# Substitutions in a minibinder against phosphoglycolate phosphatase

The target is phosphoglycolate phosphatase from Thermoanaerobaculum.

Target sequence: MRCLLLFDIDGTLISSQGKAFAALLKAFRQVVGAEPPVEGFSPAGKTDPQIVSELLNRVATDHRKRNQLVAEVLAAYLETLPEVVKKPHVRLLPGVAELLPVLAENPQVALGLLTGNIREGAQFKLELAGLWHYFAFGAFGSDCSDRNQLLPYAWERAHQRFGVRFSPERTVIVGDTPADVACAKTWDAKAIAVAGHTFTAARLLPAHPDGVLPSLSPELFLPVCFSILSRAPLA

Starting binder: SREELEEFILKFVETIMRRYGVEDIDPEELFRKMLEPRTKEEYREVRRELYEKMQSTENDEAIIILYQLIKLQEDYFRELLKAQ

In silico complex, binder last:
Amino acid sequence: MRCLLLFDIDGTLISSQGKAFAALLKAFRQVVGAEPPVEGFSPAGKTDPQIVSELLNRVATDHRKRNQLVAEVLAAYLETLPEVVKKPHVRLLPGVAELLPVLAENPQVALGLLTGNIREGAQFKLELAGLWHYFAFGAFGSDCSDRNQLLPYAWERAHQRFGVRFSPERTVIVGDTPADVACAKTWDAKAIAVAGHTFTAARLLPAHPDGVLPSLSPELFLPVCFSILSRAPLA
Amino acid sequence: SREELEEFILKFVETIMRRYGVEDIDPEELFRKMLEPRTKEEYREVRRELYEKMQSTENDEAIIILYQLIKLQEDYFRELLKAQ
């Protein structure tokens, strides 16, 4: 096993077409009893706890209760998510269905998740899309609300699962937002950004991804991924 | 190898151009031009040209091609200068 590939979910592998955020807002209303203003708010690139915390900033709340309310909203979200998000709402993004089997059959690739989703939410979404079984482990928003702190969790779990301590130059984060790229940069890991669903290539480039793609089809992904990994120094 | 990287990147460019209809770029000629520099000054001139083309277009697929070519050129030029 020579490389670790870590995928984000929303905007990278699948789109729920806004239904997952709608489910989160429903859970927020049930627990908090208020409608948060959403003008100018984007969930893109954020962890689920971060999203809830930022929505709480938009309503009057007791700061001492913040962590309790975040936990309660996320617990309610696990109930609203299957009520709101059904199979027809989940769309695989271009190339994903073709790429994941190729990666899963490659013995040189450790395949995992790095996502802002809390773990049970990630599992629900990917089971509904038929993709959960491809990923042996992950780092999730439930591990830490700060996306930039998730990569060490993925490295530890890759070590537990495969007995391998992957170096940053052998680790590739695959995502669709500047936040995915920033997470990689925080730890000197590599980033491939998928443009055109959430952000244009022009909007992604200031974050300095190591590669940019219009889709995850194998004929685009594999050459770019190989090029990035071949730049890594030999130990 | 450098030859394997060249082949992979050229295939990447051709695939994007074929699938996404990017016009009037000869990928082999552009690829050759970007690898011709033998001095730091020649490298910087070609890099500047690629960057200017990338910033002047609204075609997202062309931006992707040019960005990947800039990254490839960085790798080749960095290695060549260290060998000298």

Every structure and outcome here comes from computation, not from measurement.

## 1. Phe12Lys

Q: Phe12, in binder helix 1, rests against the target's Leu213, Leu220 and Val224. Is the Phe12Lys mutant predicted to bind more tightly or more loosely than the starting design?

A: Far more loosely. No reliable pose emerges, probably because a charged side chain is costly to bury in this greasy patch.

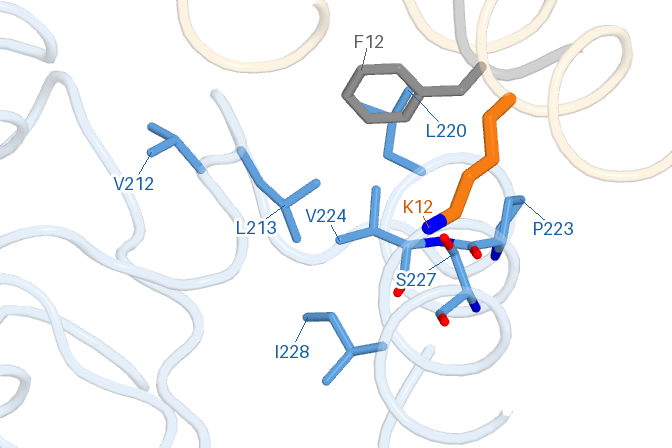
Phe12Lys, overlaid on the earlier pose near target Leu213, Leu220 and Val224, with the old side chain gray, the new one orange and target residues blue. Only one of the repeated predictions is pictured each time, with dashes for its possible hydrogen bonds; a bond that most other predictions lack is treated as absent in the text.

## 2. Gln68Trp

Q: Gln68, in binder helix 4, hydrogen-bonds to the target's Val212 backbone and touches Val224. True or false: Gln68Trp weakens predicted binding.

A: True. Tryptophan keeps both interactions and adds target Gly211, but helix 1 contacts rearrange, suggesting that its bulk shifts the fit.

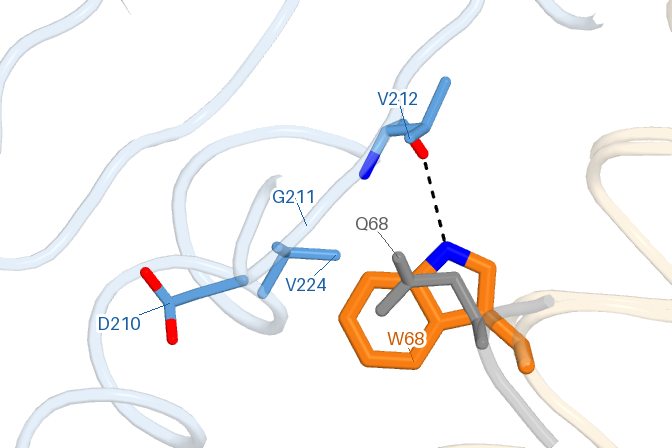
Gln68Trp beside target Gly211, Val212 and Val224.

## 3. Phe8Leu and Asp60Glu

Q: Phe8, in binder helix 1, covers target Pro223 and Phe226. Asp60, in helix 4, meets target Thr200 and Ala201, hydrogen-bonding to the latter's backbone. True or false: Phe8Leu with Asp60Glu is expected to outperform the running best.

A: False, it falls far short. Glu60 keeps the aspartate's contacts, Leu8 holds only Pro223, and binder Leu5, Phe12 and Thr15 lose some packing. Neither substitution can be blamed alone.

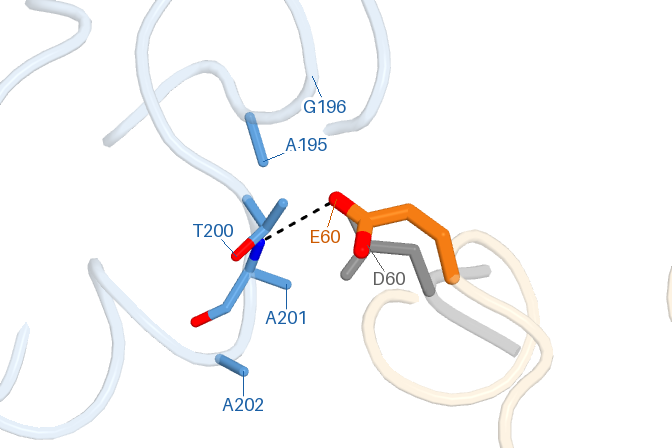
Asp60Glu beside target Thr200, Ala201 and Ala202.

## 4. Asp60Ile

Q: The binder's Asp60 sits where a target helix begins, bonded to the backbone of Ala201. Is predicted binding impaired by Asp60Ile?

A: Yes, severely, and the model finds no convincing pose. Exposed backbone NH groups at a helix's start suit a carboxylate, and isoleucine's inability to pair with them is a likely cause.

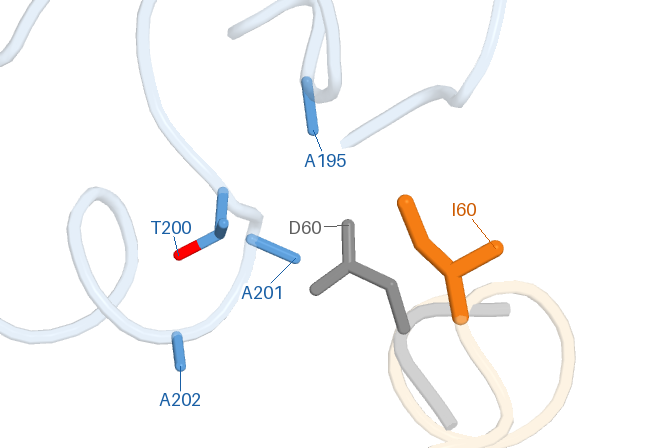
Asp60Ile near target Thr200, Ala201 and Ala202.

## 5. Phe8Tyr and Ile63Phe

Q: Binder Phe8 lies on target Pro223 and Phe226, while Ile63, in helix 4, grazes target Ala201, Ala202 and Leu205. Does Phe8Tyr with Ile63Phe give a tighter or looser predicted binder?

A: Much looser. Tyr8 keeps both partners and Phe63 reaches Leu205, but helix 1 loses packing and binder Lys71 nears the like-charged target Arg231. The added bulk may unsettle the pose.

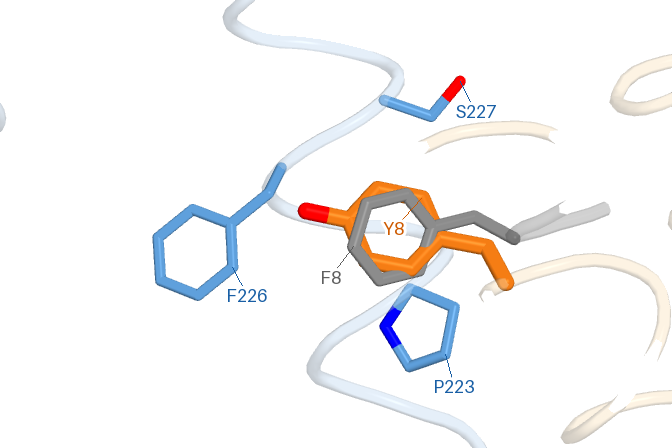
Phe8Tyr beside target Pro223 and Phe226.

## 6. Tyr67Trp

Q: Tyr67, in binder helix 4, nestles against target Leu205, Pro209 and Val212 and hydrogen-bonds to the Pro209 backbone. True or false: Tyr67Trp makes a weaker binder in the model.

A: True, far weaker, with no dependable pose. The larger ring probably fits poorly and cannot reproduce the hydroxyl's bond.

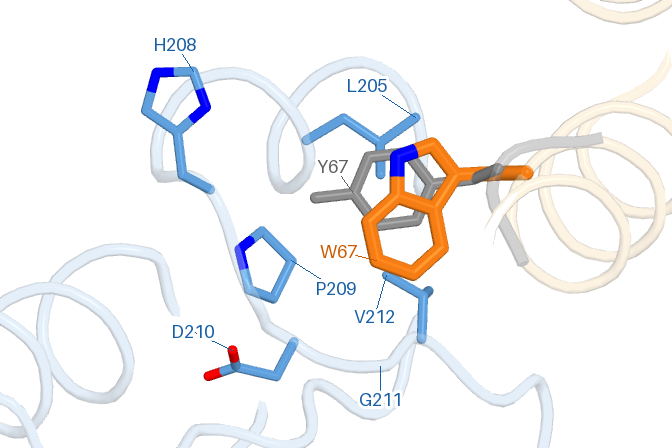
Tyr67Trp near target Leu205, Pro209 and Val212.

## 7. Ile16Ala, Tyr67Phe and Asp75Trp

Q: Ile16, in binder helix 1, touches target Pro214 and Leu220. In helix 4, Tyr67 bonds to target Pro209 and Asp75 forms a salt bridge with target Arg231. True or false: combining Ile16Ala, Tyr67Phe and Asp75Trp is predicted to beat the running best.

A: False, it underperforms. Ala16 only brushes Leu220, Phe67 still packs but lacks the hydrogen bond, and Trp75 trades the salt bridge for target Pro223, Phe226, Ser227 and Ser230. The new contacts apparently do not cover the losses.

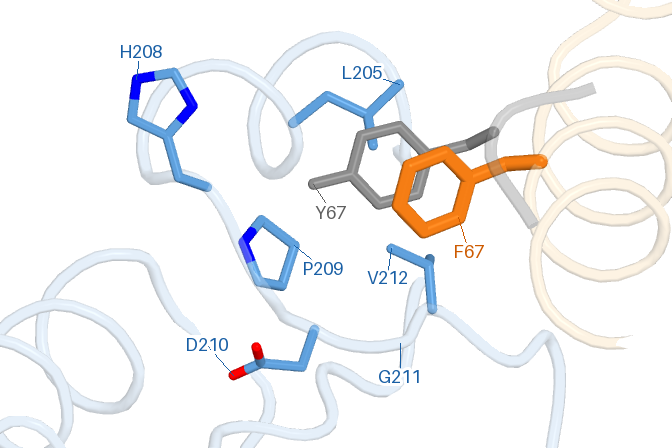
Tyr67Phe among target Leu205, Pro209, Gly211 and Val212.

## 8. Ile63Val

Q: Binder Ile63 only skims target Ala201, Ala202 and Leu205. Is computed binding impaired by Ile63Val?

A: No, it is roughly preserved. Valine settles against Ala201, so this peripheral position seems to tolerate a small trim. The running best stays unchanged.

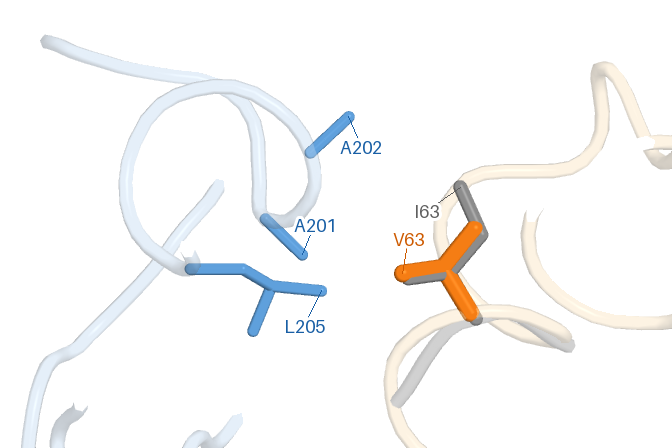
Ile63Val beside target Ala201, Ala202 and Leu205.

## 9. Phe8Ile and Ile63Gln

Q: Binder Phe8 contacts target Pro223 and Phe226, and Ile63 lies at the edge of target Leu205. With Phe8Ile and Ile63Gln, is modelled binding tighter or looser?

A: Looser. Ile8 keeps only Pro223, Gln63 finds no lasting partner, and binder Leu5, Phe12 and Thr15 shed contacts. Thinner hydrophobic packing may be responsible, though the substitutions cannot be separated.

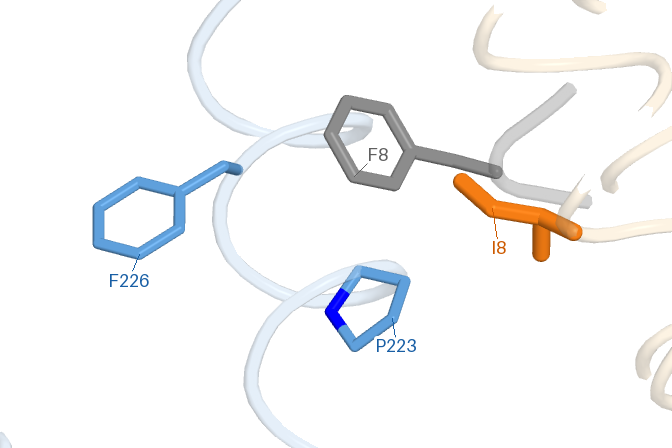
Phe8Ile beside target Pro223 and Phe226.

## 10. Ile16Trp

Q: Binder Ile16 fits against target Pro214 and Leu220. True or false: Ile16Trp is expected to weaken binding.

A: True, and by a lot. Tryptophan keeps both partners, but binder Phe12, one turn away, loses target Leu213 and Leu220. The big ring probably wedges it off its patch.

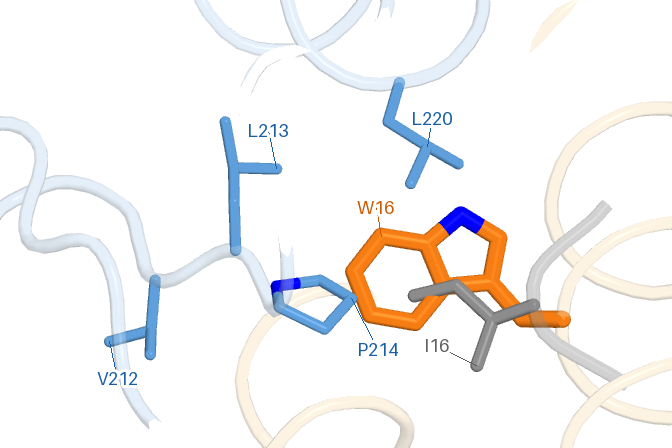
Ile16Trp beside target Leu213, Pro214 and Leu220.

## 11. Glu4Tyr

Q: Glu4, early in binder helix 1, makes only glancing contact with target Phe226. True or false: the Glu4Tyr mutant would outperform the running best in predicted binding.

A: True, and it becomes the running best. Tyr4 has no consistent target contact, so the contacts do not explain the gain.

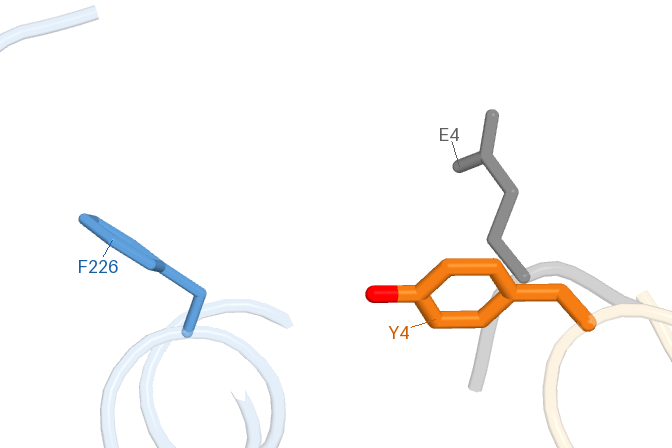
Glu4Tyr near target Phe226.

## 12. Phe8Leu, Thr15Ile and Ile64Tyr

Q: In binder helix 1, Phe8 now touches target Pro223 and Val224, and Thr15 touches Leu220. Ile64, in helix 4, sits among target Ala201, Val212, Leu213 and Pro214. Is predicted binding impaired by Phe8Leu, Thr15Ile and Ile64Tyr together?

A: Yes, heavily, leaving no trustworthy pose. Tyrosine may be too large for the enclosed space at 64, but this mutant does not isolate it.

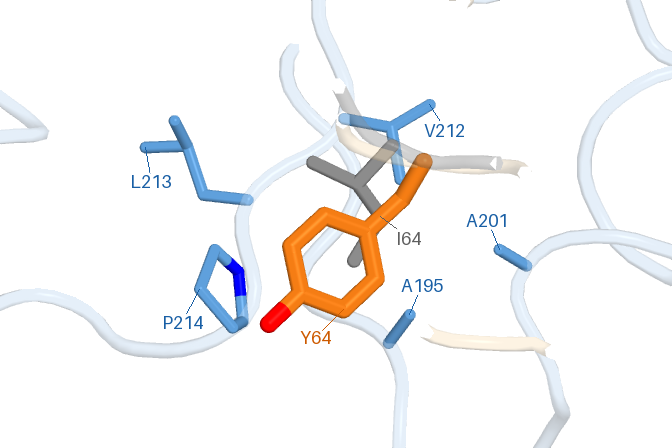
Ile64Tyr near target Ala201, Val212, Leu213 and Pro214.

## 13. Ile16Val, Arg19Gln and Glu61Tyr

Q: In binder helix 1, Ile16 meets target Pro214 and Leu220, while Arg19 hydrogen-bonds to target Ser217 and salt-bridges to Glu219. Glu61, in helix 4, has no regular partner. Do Ile16Val, Arg19Gln and Glu61Tyr together tighten or loosen predicted binding?

A: They tighten it, and all three join Glu4Tyr in the running best. Val16 touches its partners more lightly, Gln19 hydrogen-bonds to Glu219, and Tyr61 lands on Pro214. Aromatic rings pair well with proline, which may help, but the credit belongs to the set.

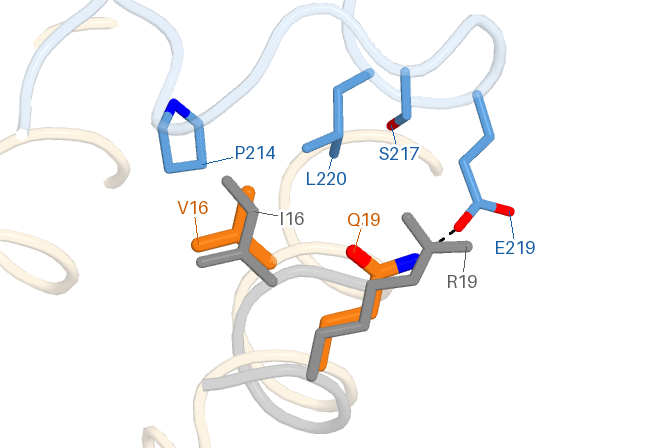
Arg19Gln and Ile16Val beside target Pro214, Ser217, Glu219 and Leu220.

## 14. Glu79Arg

Q: Glu79, late in binder helix 4, makes no sustained target contact. True or false: Glu79Arg weakens computed binding.

A: False, it barely shifts, and the substitution is not kept. Arg79 hydrogen-bonds to target Ser230, but binder Asp75 loses its salt bridge with target Arg231. The two changes may cancel.

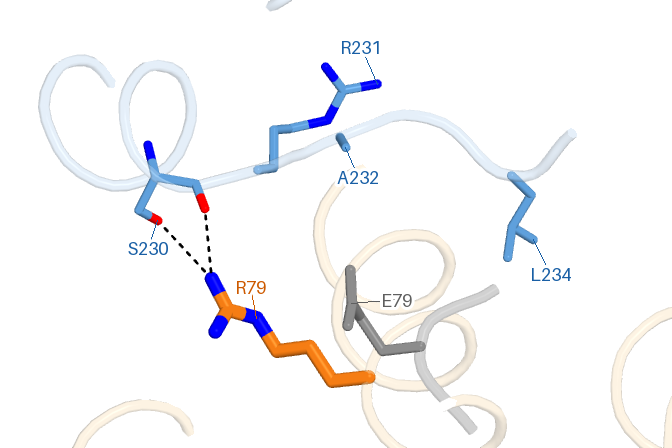
Glu79Arg near target Ser230 and Arg231.

## 15. Phe8Leu and Leu10Lys

Q: In binder helix 1, Phe8 leans on target Pro223 and Phe226, while Leu10 has no stable target contact. True or false: Phe8Leu with Leu10Lys is predicted to outperform the running best.

A: True, and both are kept. Leu8 retains both partners and Lys10 stays off the target, so the contacts offer no clear reason. Phe8Leu also appeared in mutants 3 and 12, so its effect cannot be judged apart from the accompanying substitutions.

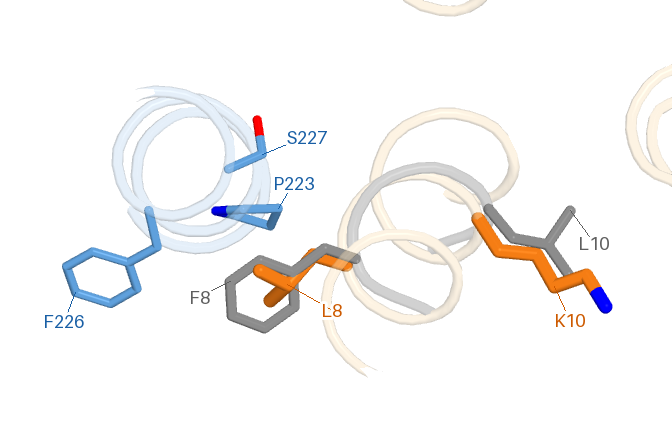
Phe8Leu and Leu10Lys, shown with target Pro223, Phe226 and Ser227.

## What this target wants

The best design overall carries Glu4Tyr, Phe8Leu, Leu10Lys, Ile16Val, Arg19Gln and Glu61Tyr. It has a confidently modelled interface and is predicted to bind far better than the starting design.

Final binder: SREYLEELIKKFVETVMRQYGVEDIDPEELFRKMLEPRTKEEYREVRRELYEKMQSTENDYAIIILYQLIKLQEDYFRELLKAQ

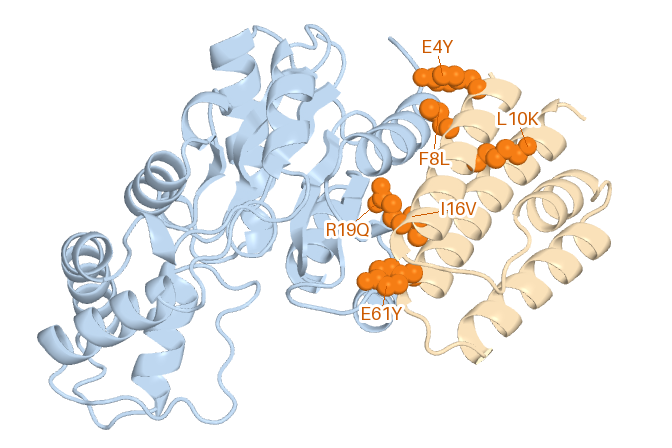
The final complex, with the target pale blue, the binder pale orange and the changed side chains as orange spheres.

On binder helix 1, the predictions favor Phe12 against the target's Leu213, Leu220 and Val224. It is flanked by moderately sized hydrophobic residues: leucine or phenylalanine at 8 over target Pro223 and Phe226, and valine or isoleucine at 16 by Pro214. A polar side chain at 19 pairs with target Glu219.

On helix 4, they favor Asp60 and Tyr67 bonding to the target backbone at Ala201 and Pro209, with compact Ile64 between them and glutamine at 68. The best design also places Tyr61 on target Pro214 and keeps Asp75 opposite Arg231, while position 63 accepts isoleucine or valine.

The predictions argue against lysine at 12, isoleucine at 60, and tryptophan at 16, 67 or 68. Extra bulk within this interface tends to fare poorly, and a new contact is worth little if it displaces an existing one.